Q: The target is a PqqD family protein from Paracoccaceae, and the binder is a 65-residue minibinder. What chemical problem does this site pose? The sequences are below.
Target sequence (possibly one domain of the protein): MSKNKFEVPSESIVHEEFDGDLVILNLETGQYFGLNLTASLIWNALMQGASADSLASINGISSTLQSFITRLVDLGLVVETTSPGTQPDPVLKKSLEDASAAPDLEIYDDLSDLILADPIHDVDNAEGWPKMPGQS
Starting binder sequence: MSVEEMVEILEEKLKKAKTKEELMEIIRELLKVLRLAKDEPEEIKEKVKRAMRKVIKKLRKVMKQ

A: The site mixes grease with negative charge. Target strands present V14, F18, V23, L25 and Y32, and a target helix adds L111, L114 and I115. Threaded among them are the acids E11, E16, E17, D21 and D110. A binder has to cover the hydrophobic patches while giving the acids suitable partners. In the starting design, helices 2 and 3 do this work. Everything here, structures and binding effects alike, is computed rather than measured, so experiments might show something different.

Q: Take R53L + K64R, both in helix 3. R53 H-bonds to the backbone of target D110 and lies against L111 and L114; K64 has no steady contact. What's the likely effect?

A: Likely no real change in binding, so the starting design stays the running best. L53 rests on L114 and I115 instead, and R64 only grazes E28. Perhaps the added hydrophobic contact makes up for the lost H-bond.

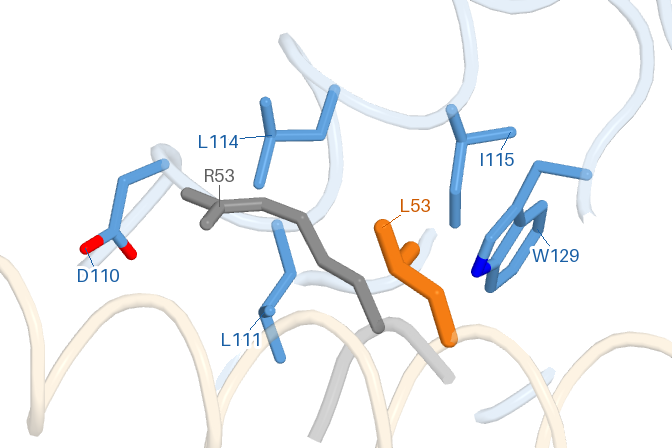
Close-up of R53L, with the old side chain in gray, the new one in orange and target residues D110, L111, L114, I115 and W129 in blue. Throughout, dashed lines are the polar contacts of just the one model drawn; the text goes by what most predictions agree on, which may be fewer bonds.

Q: Next is L31M + K54R. L31, in helix 2, covers target E16 and L25, while K54, in helix 3, touches nothing steadily. Would this pair disrupt binding to the target?

A: No, it is predicted to enhance binding, and both mutations carry forward. M31 reaches V14, H15, E16, V23, I24 and L25, whereas R54 still has no steady contact. The longer, flexible methionine probably covers more of the greasy strand surface, though the two mutations were not separated.

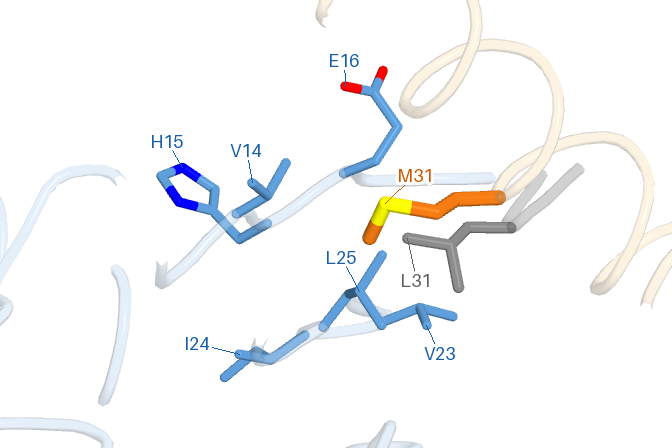
Close-up of L31M beside target residues V14, H15, E16, V23, I24 and L25.

Q: Now M31T + K57Y. M31 has the broad strand contact just described; K57, in helix 3, has no steady contact. Could this variant boost binding?

A: No, it is predicted to reduce binding by a large margin, and the running best stands. The model finds no reliable placement for this variant, so its new contacts can't be read. Threonine is shorter and more polar than methionine, which may leave the hydrophobic patch poorly covered, but K57Y could also contribute.

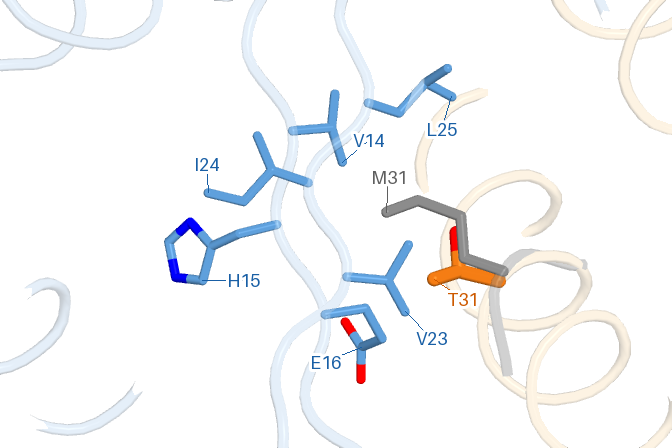
Close-up of M31T, with the variant laid onto the earlier design's pose, near target residues V14, H15, E16, V23, I24 and L25.

Q: K20Y + L36M changes two helix 2 positions. K20 forms a salt bridge with target E11, and L36 sits against F18. How does the variant bind compared with the running best?

A: It is predicted to bind far more weakly, so neither mutation is kept. Y20 moves to V14, M36 loses steady contact, and the whole pose differs. Losing the positive charge opposite E11 may be part of the cause, but the pair can't be untangled.

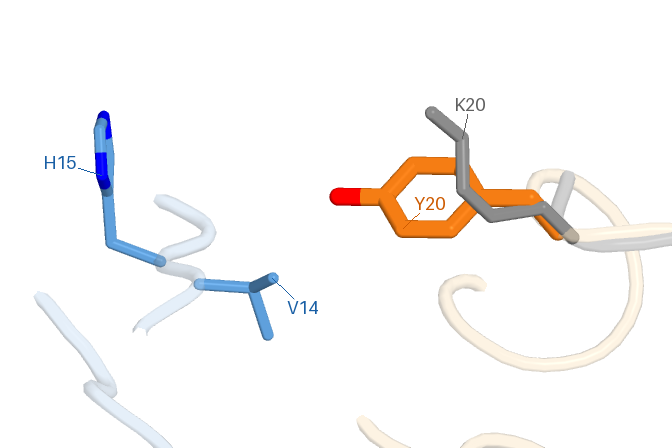
Close-up of K20Y, with the old binder laid onto the new pose, near target residues V14 and H15.

Q: What's the likely effect of L34Q + L36M? L34, also in helix 2, rests against target Y32, and L36 again covers F18.

A: Likely a large loss in binding; the running best is unchanged. Q34 H-bonds to Y32, but M36 has no steady contact, the pose shifts, and K20 loses its salt bridge with E11. A polar side chain probably suits the hydrophobic face of Y32 less well than leucine, though L36M clouds the reading.

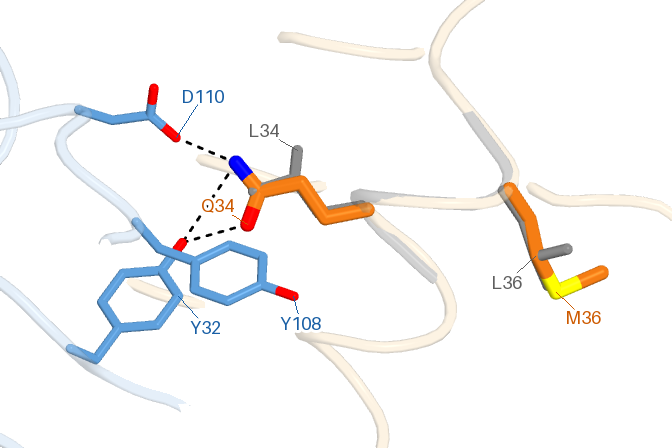
Close-up of L34Q and L36M, with the old binder laid onto the new pose, near target residues Y32, Y108 and D110.

Q: Would K49Y + M63V disrupt binding? Both are in helix 3. K49 pairs with target D110 and lies along L111; M63 touches E11, S12 and L27.

A: Yes, binding is predicted to be badly disrupted, and the running best holds. No dependable pose emerges, so the new contacts are unknown. Tyrosine can't supply the positive charge that lysine offers D110, which is one plausible reason, but M63V also trims a hydrophobic side chain.

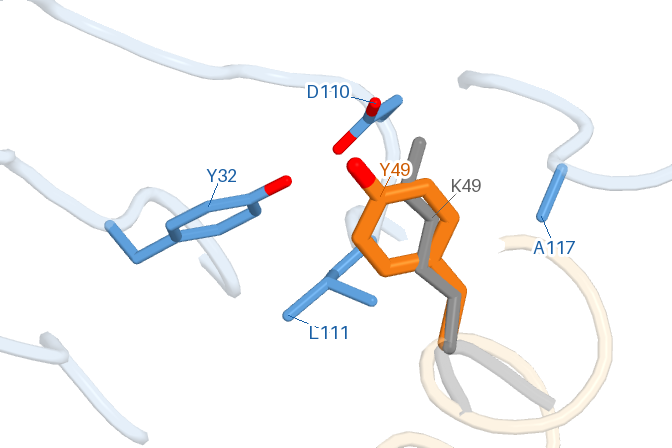
Close-up of K49Y, with the variant laid onto the earlier design's pose, near target residues Y32, D110, L111 and A117.

Q: Could M31V + R60F boost binding? M31 still spans the strand patch. R60, in helix 3, H-bonds to the backbone of target L27 and E28 and forms a salt bridge with D113.

A: No, a large loss is predicted, and both mutations are dropped. Again the model doesn't settle on a placement. Valine is shorter than methionine, and phenylalanine gives up arginine's charge and H-bonds; either could matter, and this variant doesn't say which.

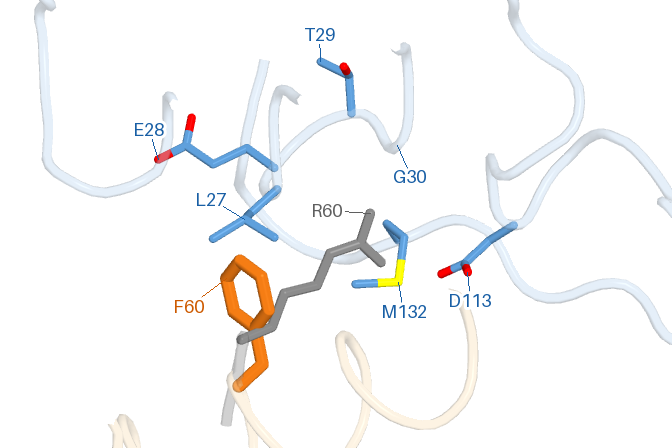
Close-up of R60F, with the variant laid onto the earlier design's pose, near target residues L27, E28, T29, G30, D113 and M132.

Q: R35I stands alone. In helix 2, R35 forms a salt bridge with target D21, H-bonds to its backbone, and lies against F18 and V23. How does the variant compare with the running best?

A: It is predicted to bind more tightly, and R35I carries forward. I35 keeps F18 and V23 but gives up the polar links to D21. The pose shifts, and K38 gains an H-bond to Y108. A compact hydrophobic side chain may simply suit F18 and V23 better than a charged one, enough to outweigh the lost salt bridge.

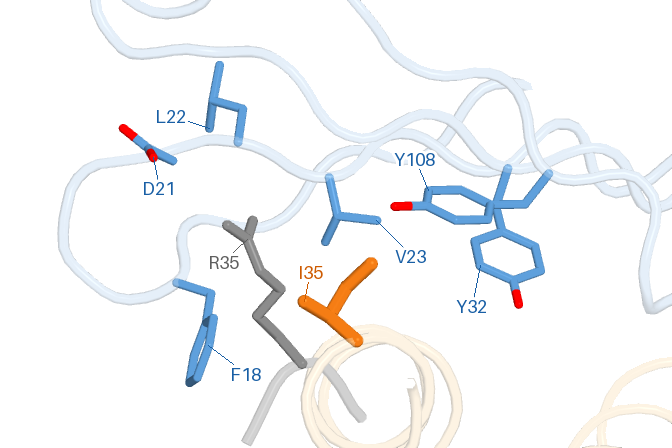
Close-up of R35I near target residues F18, D21, L22, V23, Y32 and Y108.

Q: What's the likely effect of I35M + K38Y + K58T + R60V? I35 covers target F18 and V23, K38 H-bonds to Y108, K58 is idle, and R60 H-bonds to the backbone of L27.

A: Likely a loss in binding, so the running best remains. M35 touches more of the target, adding Y32 and Y108, yet Y38 only brushes Y108 and V60 has no steady contact. The lost polar contacts may cost more than M35 gains, but four mutations share the result.

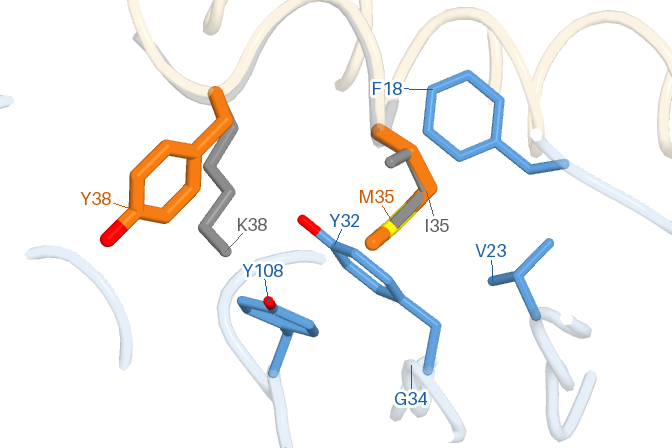
Close-up of I35M and K38Y, with the old binder laid onto the new pose, near target residues F18, V23, Y32, G34 and Y108.

Q: Would I27M + M31Y + K49E + R54N disrupt binding? I27, in helix 2, rests on target L27; M31 spans the strand patch; K49 lies on D110 and L111; R54 is idle.

A: Yes, severe disruption is predicted, and none of the four is kept. There is no trustworthy pose to inspect. K49E puts a negative charge near the acid D110, a likely problem, while M31Y swaps a flexible side chain for a bulky ring. Their shares can't be separated.

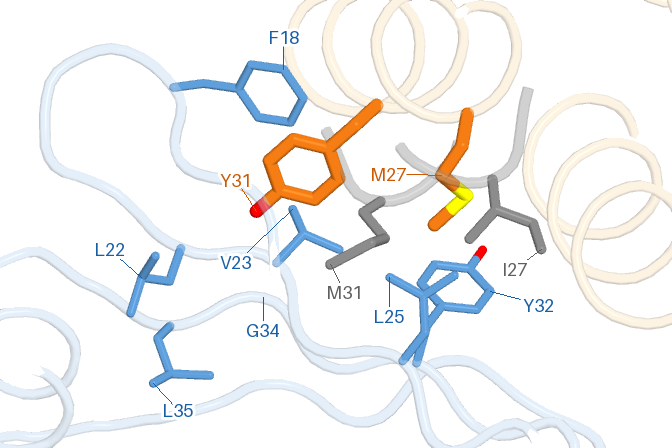
Close-up of M31Y and I27M near target residues F18, L22, V23, L25, Y32, G34 and L35.

Q: Could M52L + K61R, both in helix 3, boost binding? M52 contacts target L25 and L111, and K61 has no steady contact.

A: Yes, it is predicted to boost binding, and both mutations carry forward. L52 keeps only L111, and R61 remains without steady contact. Elsewhere, R28 gains an H-bond to the backbone of H15, and I35 reaches E17 and D21, while K38 loses Y108. The direct contacts at 52 and 61 don't explain the gain.

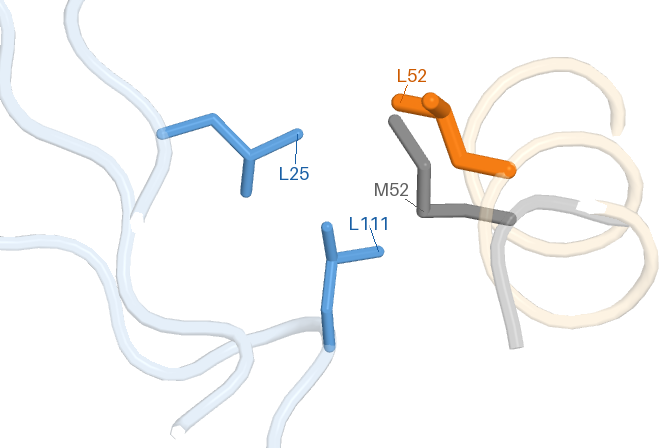
Close-up of M52L near target residues L25 and L111.

Q: E46R + K49E moves charges around in helix 3. E46 has no steady contact, and K49 pairs with target D110 while touching L111. How does the variant compare with the running best?

A: It is predicted to bind about as well, so the running best stays. R46 now forms the salt bridge with D110, while E49 H-bonds to Y32 but sits near D110 with like charge. The positive charge at 46 probably compensates for the one lost at 49.

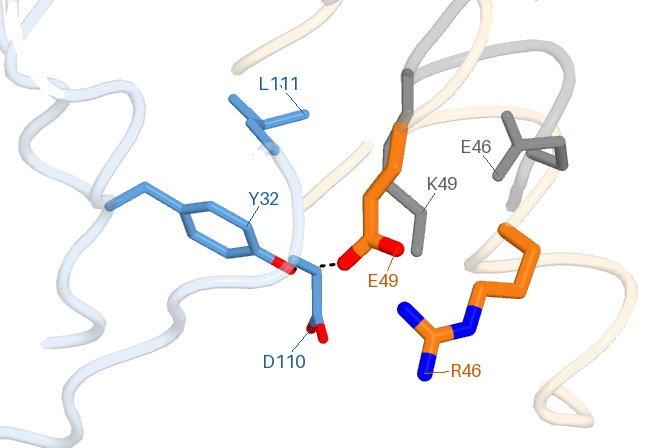
Close-up of K49E and E46R near target residues Y32, D110 and L111.

Q: What's the likely effect of L34A + R53W? L34 covers target Y32; R53 H-bonds to the backbone of D110 and lies on L111 and L114.

A: Likely a large loss in binding, with neither mutation kept. A34 scarcely reaches Y32. W53 covers L114, I115 and D118 but gives up the H-bond, and the pose shifts. Alanine is probably too small to cover Y32, though the bulky tryptophan may also be at fault.

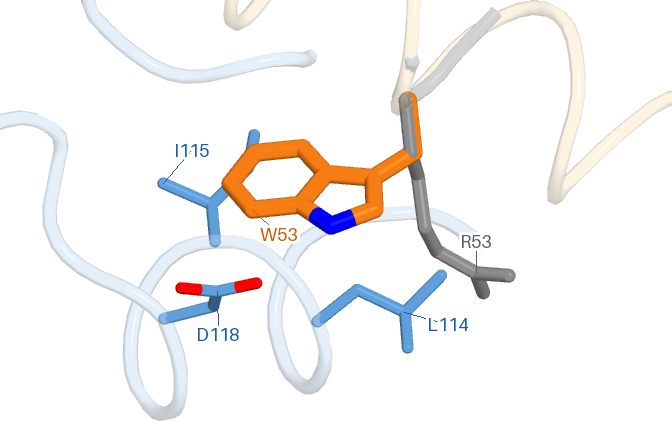
Close-up of R53W, with the old binder laid onto the new pose, near target residues L114, I115 and D118.

Q: Would M24A + K32M, both in helix 2, disrupt binding? M24 touches target L27, and K32 lies along E16 and F18.

A: Yes, strong disruption is predicted, and the running best is unchanged. A24 has no steady contact and M32 merely skims E16. R28 also loses its H-bond to the backbone of H15. The variant sheds both hydrophobic cover and a positive charge near E16, a plausible but unseparated pair of costs.

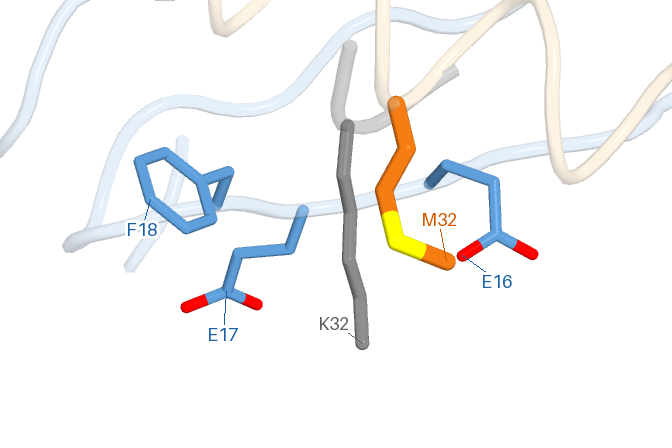
Close-up of K32M near target residues E16, E17 and F18.

Q: Could R28L alone boost binding? In helix 2, R28 forms a salt bridge with target E16 and H-bonds to the backbone of H15.

A: No, it is predicted to reduce binding by a large margin, so R28 stays. L28 still rests on E16 but can make neither polar link. With no other mutation present, the loss points to R28 itself: an acid here seems to need a charged partner.

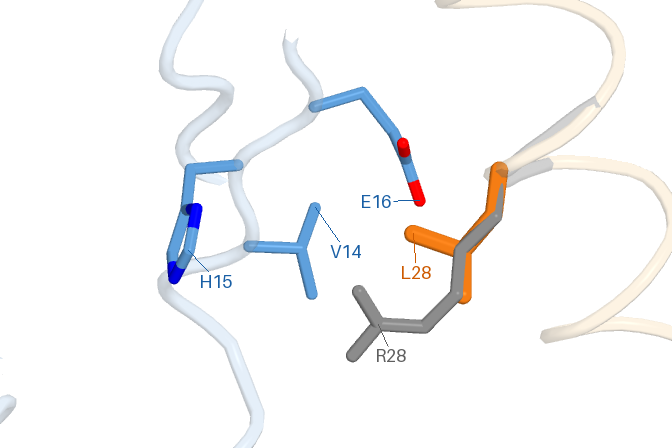
Close-up of R28L, with the old binder laid onto the new pose, near target residues V14, H15 and E16.

Q: Then R28Y + R60Y. R28 has those same links, and R60 H-bonds to the backbone of target L27 and E28 and touches I115. How does the variant bind compared with the running best?

A: Far more weakly, by prediction, and both arginines remain. No pose is reliable enough to describe. Tyrosine lacks the positive charge that R28 offers E16, which agrees with R28L, but the contribution of R60Y is unknown.

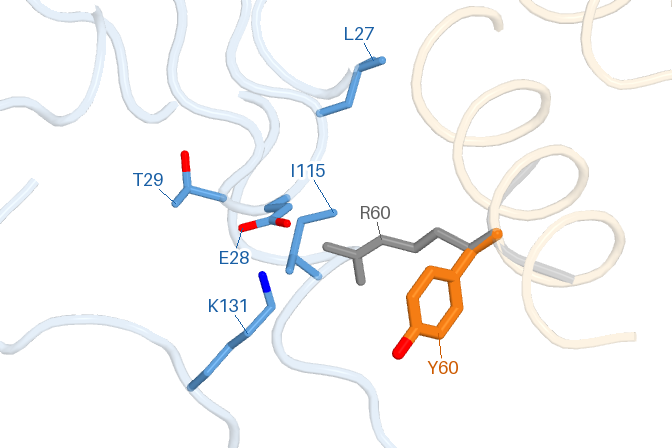
Close-up of R60Y, with the variant laid onto the earlier design's pose, near target residues L27, E28, T29, I115 and K131.

Q: What's the likely effect of K15R, in helix 1? K15 has no steady target contact.

A: Likely no real change, so the running best keeps K15. R15 has no steady contact either, and the charge is the same, so a level result is unsurprising.

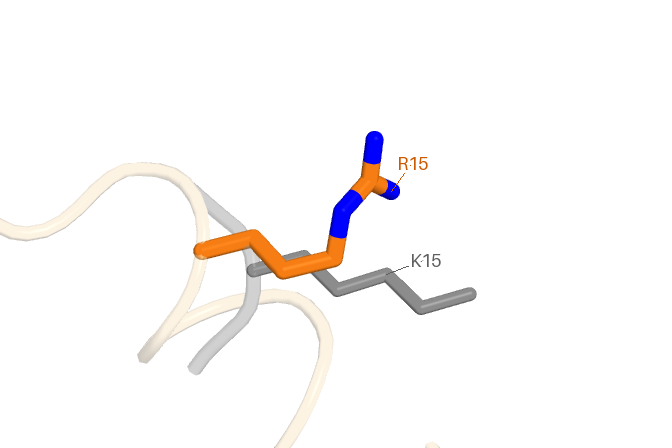
Close-up of K15R, with no target residue close enough to be drawn.

Q: Would K15R + L36M + K57N + L59Y disrupt binding? K15 is idle, L36 covers target F18, K57 touches L114, and L59, in helix 3, only grazes L27.

A: No, it is predicted to enhance binding, and all four mutations carry forward. M36 keeps F18, Y59 settles onto L27, and N57 just brushes L114 and I115. I56 regains L25, while K32 loses F18. The larger aromatic ring of Y59 may cover L27 better. K15R alone is predicted to change nothing, so the gain probably lies among the other three or their combination.

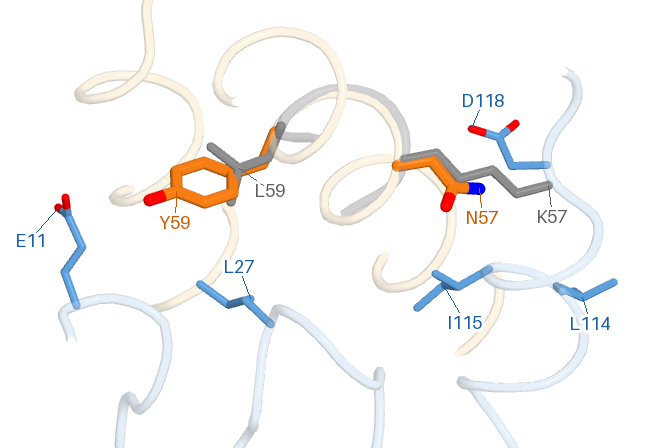
Close-up of K57N and L59Y, with the old binder laid onto the new pose, near target residues E11, L27, L114, I115 and D118.

Q: Which design is best overall, and how does it differ from the start?

A: This one, carrying K15R, L31M, R35I, L36M, M52L, K54R, K57N, L59Y and K61R. It is predicted to bind far better than the starting design, with a confident modelled interface.
Final binder sequence: MSVEEMVEILEEKLRKAKTKEELMEIIRELMKVLIMAKDEPEEIKEKVKRALRRVINKYRRVMKQ

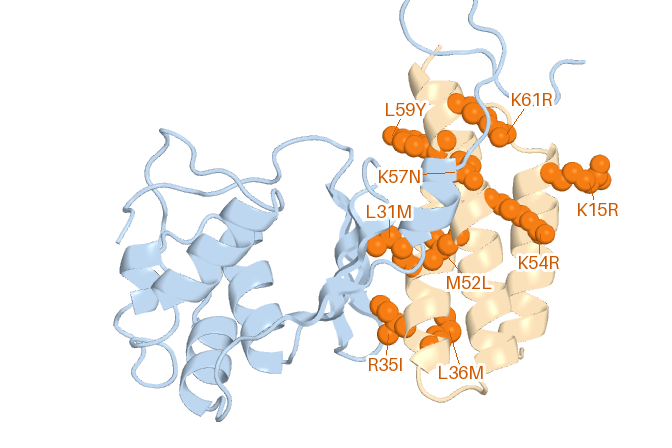
The whole final complex, with the target in pale blue, the binder in pale orange and the side chains that differ from the start as orange spheres.

Q: So what does this target want from a binder?

A: The predictions favor a hydrophobic stripe on helix 2 flanked by positive charge. Position 31 favors methionine over the target strands; threonine, valine and tyrosine all appear in losing variants, though never alone. Position 35 favors isoleucine against F18 and V23, the clearest gain because it was tested alone. Position 34 seems to want leucine over Y32, since glutamine and alanine both sit in losing pairs. Position 36 is less settled: methionine appears in two losing variants and in the final design.

Among the charges, R28 is the firmest requirement, facing E16. K20 opposite E11 and K32 near E16 also look worth keeping, with less certainty. On helix 3, a positive charge should face D110, from position 49 or possibly from 46 when 49 is acidic. L52 and Y59 offer hydrophobic cover to L111 and L27. Position 53 seems to tolerate arginine or leucine, while tryptophan is doubtful. R60 is best left alone, as each replacement came in a losing combination.

What to avoid, then, is trimming the side chains that cover the strands, or stripping positive charge from beside the acids without replacing it. R35I marks the limit of that rule: by these predictions, a salt bridge can be worth giving up where a hydrophobic side chain fits the surface better.